How do you hold on to a surface that mixes acidic side chains, greasy patches and exposed backbone? Charges need partners, hydrophobic groups need cover, and backbone hydrogen bonds need precise geometry. That is the problem posed by this site on ribosome-binding factor A from Entomospira, and our binder is an antibody Fv. Every structure and outcome you will meet is computed, and none is measured at the bench.

Here is the target: MNTRRQQRLASTIEQTIMLAISQGEIKDPRVKSEIVITEIDLARDMSQVKVYVGSYLSKDELERAVEGLNSASGLMRSILGRVLQTKQTPRPIFIMDERLKEGFYLGKKIVQANRAAGITEEDVKKAQAEGFGQE

And here is our starting antibody: VH: EVQLVESGGGLVKPGGSLKLSCAASGFTFSNYAMSWVRQSPEKRLEWVATIKASGSQTYYPDSVKGRFTISRDNAKNTLYLQMSSLRSDDTAIYYCTRASLGSRAMDYWGQGTILTVSS VL: DIVVTQSPKFMSTSAGDRVSITCKARQDILSFLNWYQQKPGQSPKLLIYRASNRYTGVPDRFTGSGSGTDFTLTISSVQSEDVADYFCQQGFLYPFTFGAGTKLELK

Co-folded model of the target and the binder:
């Protein structure tokens, strides 16, 4: 399987699972519609797909949502099987994306330092104000 | 402090190519998805590309698909945009952005670099 | 593609007024709508994420509301530093799309 095909499959998997969650196809009450997929890691042999999930929900709520998603792994695999049209349907494994919590905390720490409009030296500032492109 | 600094903009003729770079600092670059967003002379914003934190997945709108390639070097904390088959409607300010967790938002924007495609 | 339509295109108001900007998506995007502020000569800045959550450092006078297809950004008491362009953006499905923008001016 080449890298372009694997990327197209991963993209299809992401969109399919995102839609299934958002449309309420997973009945487990721990699964919230606000969950987003942050990364897909599809095994080369198509045996499994690791699905990294994030949200702004509390850590406890996200952990419970991941548990709910994994308990519905069989249903989710069935949904993927209808869409992928491949000989083997990978088994989804849902994982909380620990990296994404850092982004919100980091934003809070640095706001005071970085909100100065430090683009006084660049023609970009003039273009943003004037709507450049007058040629 | 988070910094995103774009470079590589310039004047290019239609059909030409150009590669933009974005140097990132002040955060763990390899933990974040990154995007390019452009702003036309009419100030319209258009999402141009996203790359996931690992570099394993990339996404594009139809307007640039097949002509633009987003890439990253996590060892160098650098994001790239290779552009080819440039057209006059690619003329814009190009912003390097950090993609926010969960909400699929661009929570930090660089200062931008200007691409002009003109004969 | 999920088109988002922003209105009004222009708004002229007085300091202290309450103003509202709307963003309508052609299809249900749940709460995956973000708002950005772009002051003259600056890059856009994230203002509101997930329809109603203020980003770090955003004053309390900015309030986001709505879900599904209809979203509103409200500034409860406009200040002079709020003169800017405002953009909505859906982050539900690729390709992500922006509204056309609203220019806020003071009289």
């Amino acid at each position: 399987m080449n890298t372009r095909r694997q990327q197209r499959l991963a993209s299809t998997i992401e969109q399919t699972i995102m839609l299934a969650i958002s449309q309420g196809e997973i009945k487990d009450p721990r699964v919230k519609s606000e969950i987003v997929i942050t990364e897909i890691d599809l095994a080369r042999d198509m045996s499994q797909v690791k699905v990294y999930v994030g949200s702004y929900l509390s850590k406890d709520e996200l952990e419970r949502a991941v548990e709910g998603l994994n308990s519905a792994s069989g249903l989710m695999r069935s949904i993927l099987g209808r869409v992928l049209q491949t000989k083997q349907t990978p088994r989804p494994i849902f994982i909380m994306d620990e990296r994404l919590k850092e982004g919100f905390y980091l934003g809070k720490k640095i706001v005071q330092a970085n909100r100065a409009a430090g683009i006084t030296e660049e023609d970009v500032k003039k273009a943003q104000a004037e709507g450049f492109g007058q040629e | 402090e988070v910094q995103l600094v774009e470079s590589g903009g310039g004047l290019v003729k239609p059909g030409g190519s150009l590669k933009l770079s974005c140097a990132a600092s002040g955060f763990t670059f390899s933990n974040y998805a990154m995007s390019w967003v452009r702003q036309s002379p009419e100030k319209r914003l258009e999402w141009v590309a996203t790359i996931k934190a690992s570099g394993s997945q990339t996404y594009y709108p139809d307007s640039v698909k097949g002509r633009f390639t987003i890439s990253r070097d996590n060892a160098k904390n650098t994001l790239y945009l290779q552009m080819s088959s440039l057209r006059s409607d690619d003329t814009a300010i190009y912003y390097c952005t950090r993609a926010s967790l969960g909400s699929r938002a661009m929570d930090y924007w660089g200062q931008g670099t200007i691409l002009t495609v003109s004969s | 593609d999920i088109v988002v339509t922003q209105s009004p295109k222009f708004m002229s108001t007085s300091a202290g007024d309450r103003v509202s900007i709307t963003c309508k998506a052609r299809q249900d995007i749940l709460s995956f709508l973000n708002w950005y502020q772009q002051k003259p000569g600056q890059s856009p800045k994230l203002l509101i994420y997930r329809a109603s959550n203020r980003y770090t450092g955003v004053p309390d006078r900015f309030t986001g509301s709505g879900s599904g297809t209809d979203f509103t950004l409200t500034i409860s008491s406009v200040q002079s530093e709020d003169v800017a362009d405002y953009f909505c953006q859906q982050g539900f499905l690729y390709p992500f799309t922006f509204g056309a923008g609203t220019k806020l001016e003071l009289k």

H: and L: mark the antibody's heavy and light chains, each numbered sequentially, and target residues have no prefix. The site takes in a helical face bearing E14, Q15, M18 and L19, a strand from V36 to I40, and a stretch from E102 to G107. Each trial mutates the running best and is compared with it.

## Trial 1: H:S54

H:S54->D is predicted to weaken binding greatly. This CDR-H2 serine hydrogen-bonds to E39 through both backbone and side chain. With aspartate, no reliable pose emerges, plausibly because we have set one negative charge against another. We keep serine.

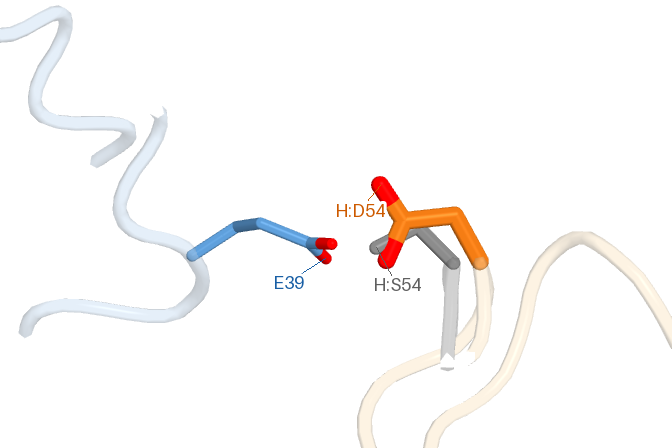
H:S54->D overlaid on the earlier pose beside E39, with the old side chain gray, the new one orange and target residues blue. Throughout, dashed lines are the polar contacts of just the one model drawn; the discussion ignores those that don't recur across predictions.

## Trial 2: H:G26

A note on H:G26->D: predicted affinity stays about as it is. The CDR-H1 glycine has no steady contact, and aspartate only grazes L106 and K109. The pose shifts, bringing H:T91 against F132 and taking L:Y49 off F104, for no net gain. Glycine stays.

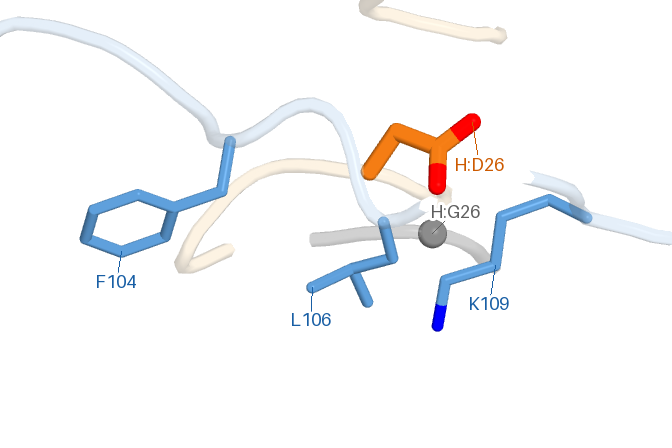
H:G26->D with F104, L106 and K109.

## Trial 3: L:Y94

Assuming the binder acquires L:Y94->G, we expect a far less stable complex. This CDR-L3 tyrosine only brushes E14 and Q15, yet glycine leaves no credible pose. Such light contacts don't explain the loss; perhaps the ring supports the loop's shape. We retain tyrosine.

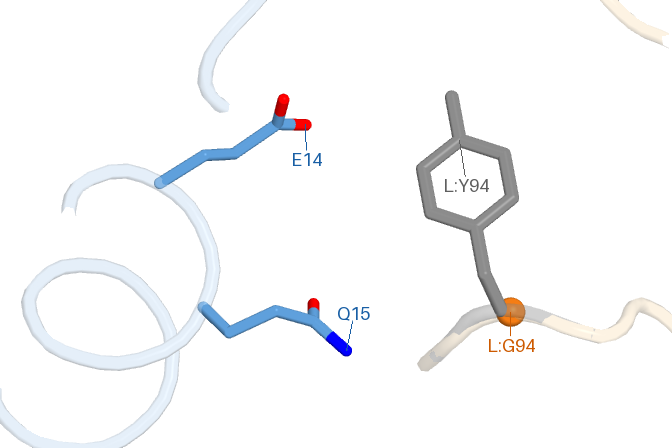
L:Y94->G overlaid on the earlier pose, with E14 and Q15.

## Trial 4: H:Q57

Give the binder H:Q57->N, and it is predicted to bind better. In CDR-H2, glutamine rests against I40 and hydrogen-bonds to its backbone; asparagine keeps just the bond. The pose shifts, adding hydrogen bonds from the H:A53 backbone to E39 and from H:T58 to Q7. The shorter amide may let the loop settle closer. This becomes the running best.

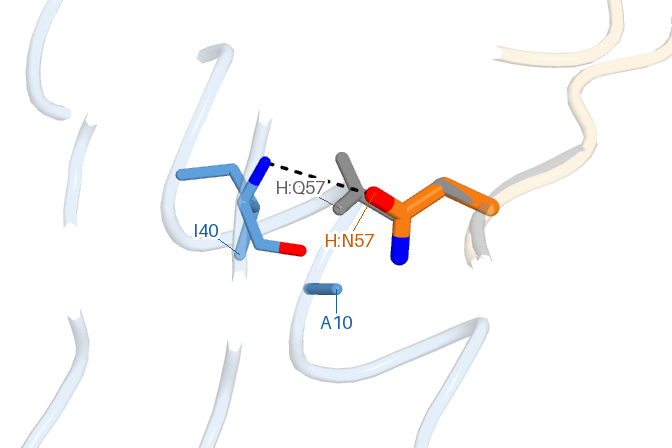
H:Q57->N with A10 and I40, the old binder overlaid on the new pose.

## Trial 5: H:T28

The short version for H:T28->V: no real change predicted. This CDR-H1 threonine initially hydrogen-bonded to E102, but in the current pose it has no steady partner, and neither does valine. The H:N57 bond to I40 drops out without evident cost. We stay with threonine.

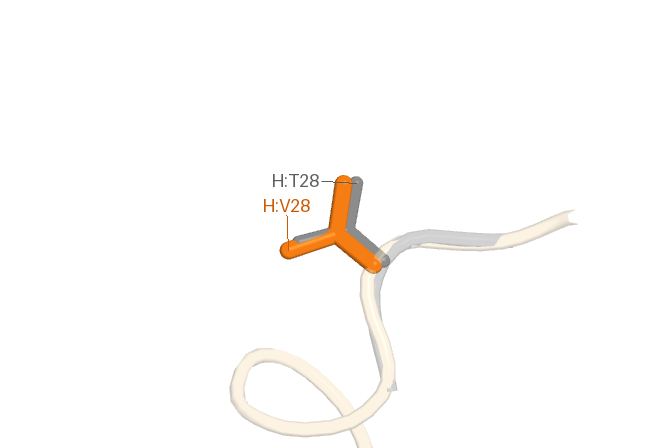
H:T28->V, the old binder overlaid on the new pose, with no target residue close enough to draw.

## Trial 6: L:Y94

L:Y94->N sharply weakens predicted binding. By now the tyrosine lies against Q15 and hydrogen-bonds to it through its backbone, whereas asparagine merely skims S11 and Q15. H:K52 also rearranges along the strand, and H:N57 lets go of I40. A small amide apparently cannot stand in for the ring, so tyrosine remains.

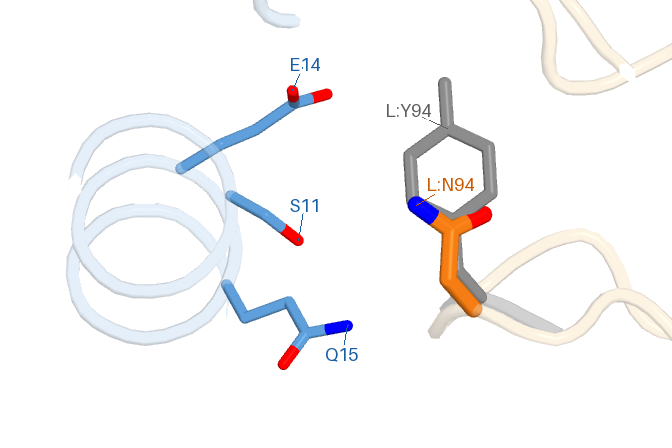
L:Y94->N with S11, E14 and Q15.

## Trial 7: H:N31 and H:K52

A note on H:N31->T with H:K52->N: predicted affinity falls steeply. In CDR-H1, H:N31 leans on R99. In CDR-H2, H:K52 forms a salt bridge with E14, hydrogen-bonds to the I37 backbone and lies along T38. The double mutant has no dependable pose. Losing the lysine's charge and reach is a natural suspect, but we cannot separate the mutations. Neither is kept.

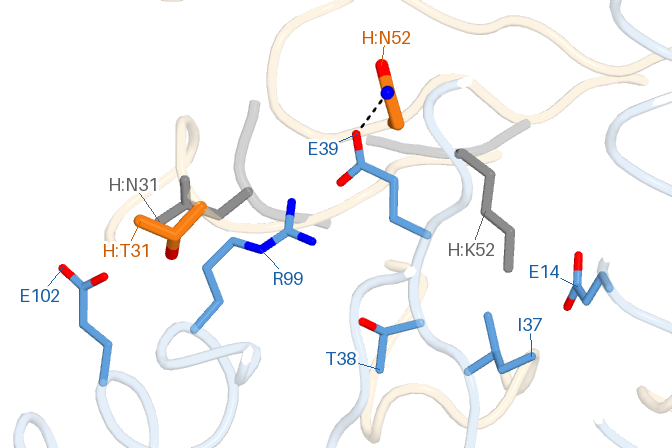
H:N31->T and H:K52->N with E14, I37, T38, E39, R99 and E102.

## Trial 8: H:L101 and L:F96

Assuming the binder acquires H:L101->M and L:F96->W, the modelled complex is more stable. The CDR-H3 leucine hardly reaches V36 and T38; with methionine, the pose shifts and this position bonds to G103, backbone to backbone. Its neighbours H:S100 and H:G102 gain hydrogen bonds to the F104 backbone, while H:N31 leaves R99 and H:A53 leaves E39.

In CDR-L3, neither phenylalanine nor tryptophan has a steady target contact. The new backbone pairing may explain the gain, but either mutation could bring it about. Both enter the running best.

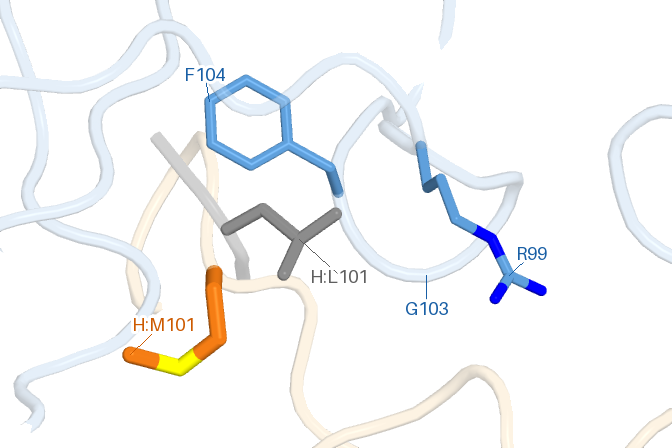
H:L101->M with R99, G103 and F104.

## Trial 9: H:Y32

Give the binder H:Y32->S, and we expect it to bind worse. The CDR-H1 ring covers E102 and G103, while serine scarcely reaches E102. As the pose shifts, CDR-H2 trades bonds around E39 and H:S100 loses its bond to F104. The ring probably helps seat this stretch of the target, and we keep it.

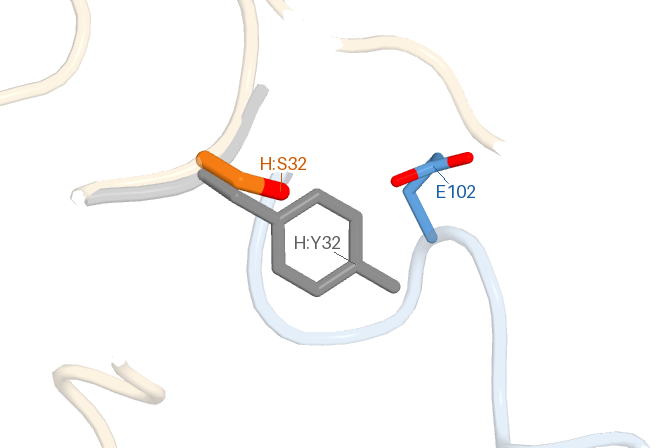
H:Y32->S with E102, the old binder overlaid on the new pose.

## Trial 10: L:Y49 and L:Y94

The short version for L:Y49->I with L:Y94->E: much worse predicted binding. The framework residue L:Y49 sits against L106, and L:Y94 against Q15. Replacing both leaves no trustworthy pose. We have removed aromatic surface and put an acid near E14, but cannot apportion the blame. Both tyrosines stay.

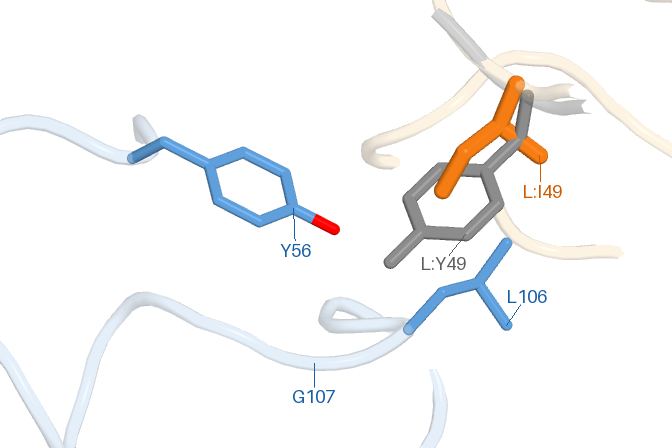
L:Y49->I overlaid on the earlier pose, with Y56, L106 and G107.

## Trial 11: H:S56

H:S56->K strengthens binding in the prediction. The CDR-H2 serine hydrogen-bonds to E39, whereas lysine only brushes Q7. The H:S54 backbone gains a bond to E39 and L:L93 meets L19, but other contacts go, including the H:S103 bond to Y56. These trades don't clearly explain the result. Positive charge near the acidic strand may help, although this lysine forms no salt bridge. It joins the running best.

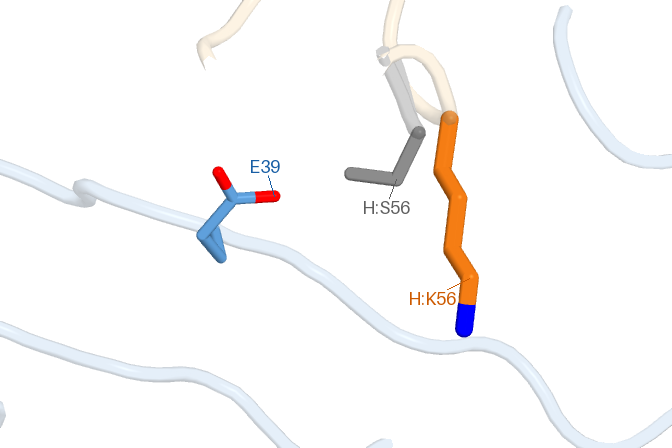
H:S56->K with E39.

## Trial 12: H:S100

A note on H:S100->N: predicted affinity weakens. This CDR-H3 serine hydrogen-bonds to the F104 backbone and nestles against L106. Asparagine simply rests on F104, and the H:G102 backbone bond goes too, suggesting that the larger side chain disturbs the pairing. A new salt bridge from H:K56 to D41 does not rescue it. Serine stays.

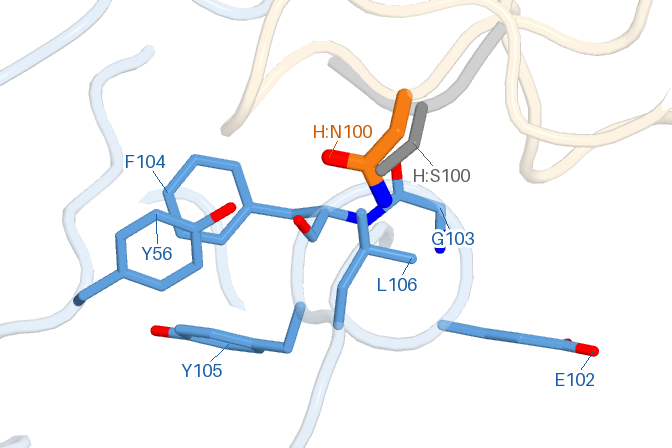
H:S100->N with Y56 and E102 through L106.

## Trial 13: L:L30

Assuming the binder acquires L:L30->T, the complex is expected to be about as stable as before. The CDR-L1 leucine lies against S33 and E34; threonine just grazes S22, while H:S103 regains its bond to Y56. Leucine's contact with this polar loop seems dispensable, but with nothing gained we leave it in place.

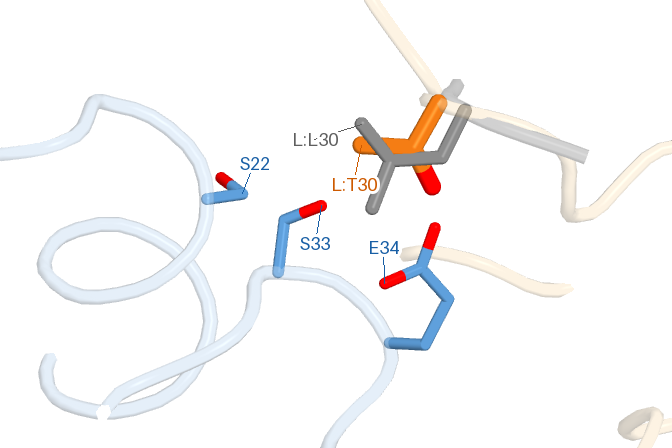
L:L30->T with S22, S33 and E34.

## Trial 14: L:L93

Give the binder L:L93->Y, and it is predicted to bind worse. The CDR-L3 leucine touches Q15 and L19. Tyrosine keeps only L19, and neighbouring L:Y94 stops resting against Q15, so the bulkier ring may unseat the loop. H:K56 pairs with D41 and H:R104 meets M18, yet that is not enough. We keep leucine.

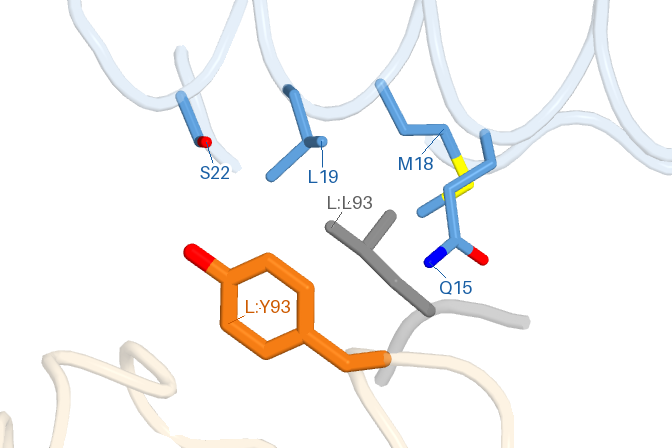
L:L93->Y with Q15, M18, L19 and S22.

## Trial 15: H:N57 and L:Y55

The short version for H:N57->V with L:Y55->F: far worse predicted binding. Valine's side chain cannot make asparagine's hydrogen bond to the I40 backbone, and it hardly meets that residue. In CDR-L2, phenylalanine settles against L106, which tyrosine only skimmed, but H:S100 and H:G102 lose their bonds to F104. Either mutation could be responsible, and neither goes forward.

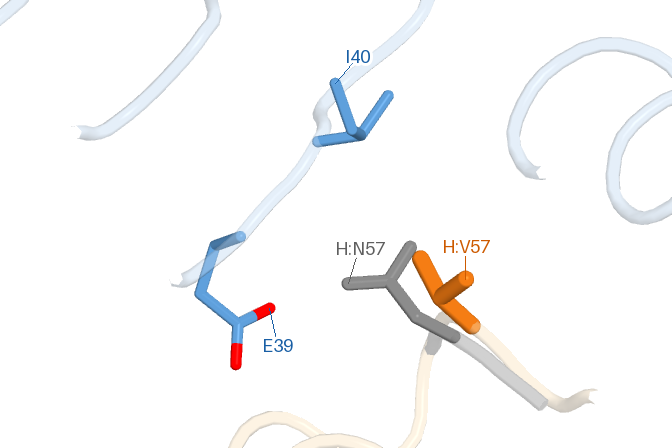
H:N57->V with E39 and I40.

## Trial 16: L:Y94

L:Y94->K greatly weakens modelled binding. Lysine keeps the backbone bond to Q15 and forms a salt bridge with E14, but gives up tyrosine's close fit against Q15. Meanwhile H:R104 loses its own bridge to E14, and L:F92 leaves M18. Lysine seems only to displace an existing partner while, like the other replacements here, lacking the ring. Tyrosine stays.

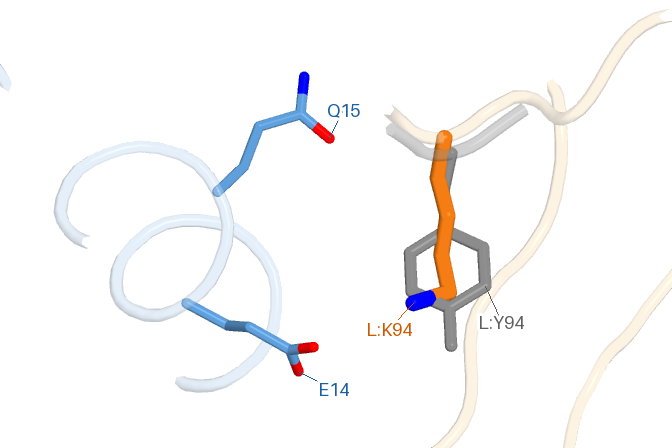
L:Y94->K with E14 and Q15.

## What this target wants

The best design overall comes from trial 11 and carries H:Q57->N, H:L101->M, L:F96->W and H:S56->K. Its interface is modelled with confidence, and its predicted binding is far better than at the start.

Here is its sequence: VH: EVQLVESGGGLVKPGGSLKLSCAASGFTFSNYAMSWVRQSPEKRLEWVATIKASGKNTYYPDSVKGRFTISRDNAKNTLYLQMSSLRSDDTAIYYCTRASMGSRAMDYWGQGTILTVSS VL: DIVVTQSPKFMSTSAGDRVSITCKARQDILSFLNWYQQKPGQSPKLLIYRASNRYTGVPDRFTGSGSGTDFTLTISSVQSEDVADYFCQQGFLYPWTFGAGTKLELK

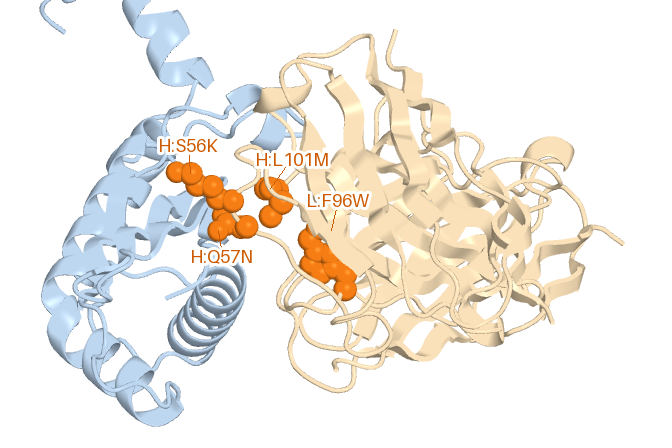
The whole final complex, with the target pale blue, the binder pale orange and side chains that differ from the start as orange spheres.

Around E14 and the strand, the predictions favor positive and neutral polar groups. H:K52 and H:R104 pair with E14, H:Y59 hydrogen-bonds to it, H:S54 engages E39, and the short amide of H:N57 reaches the I40 backbone. Lysine is preferred to serine at H:56.

Along E102 to G107, they favor backbone pairing through H:M101 and H:G102, with a small hydroxyl at H:S100 and the rings of H:Y32 and L:Y49 alongside. Methionine at H:101 is supported only together with tryptophan at L:96. On the helical face, they favor hydrophobic cover: L:F92 over M18, leucine at L:93 and, above all, tyrosine at L:94.

They argue against an acid facing E39, against shrinking H:Y32 or replacing L:Y94, and against enlarging H:S100 or L:L93. And they give us no reason to chase a new salt bridge at the expense of a snug fit or a backbone hydrogen bond.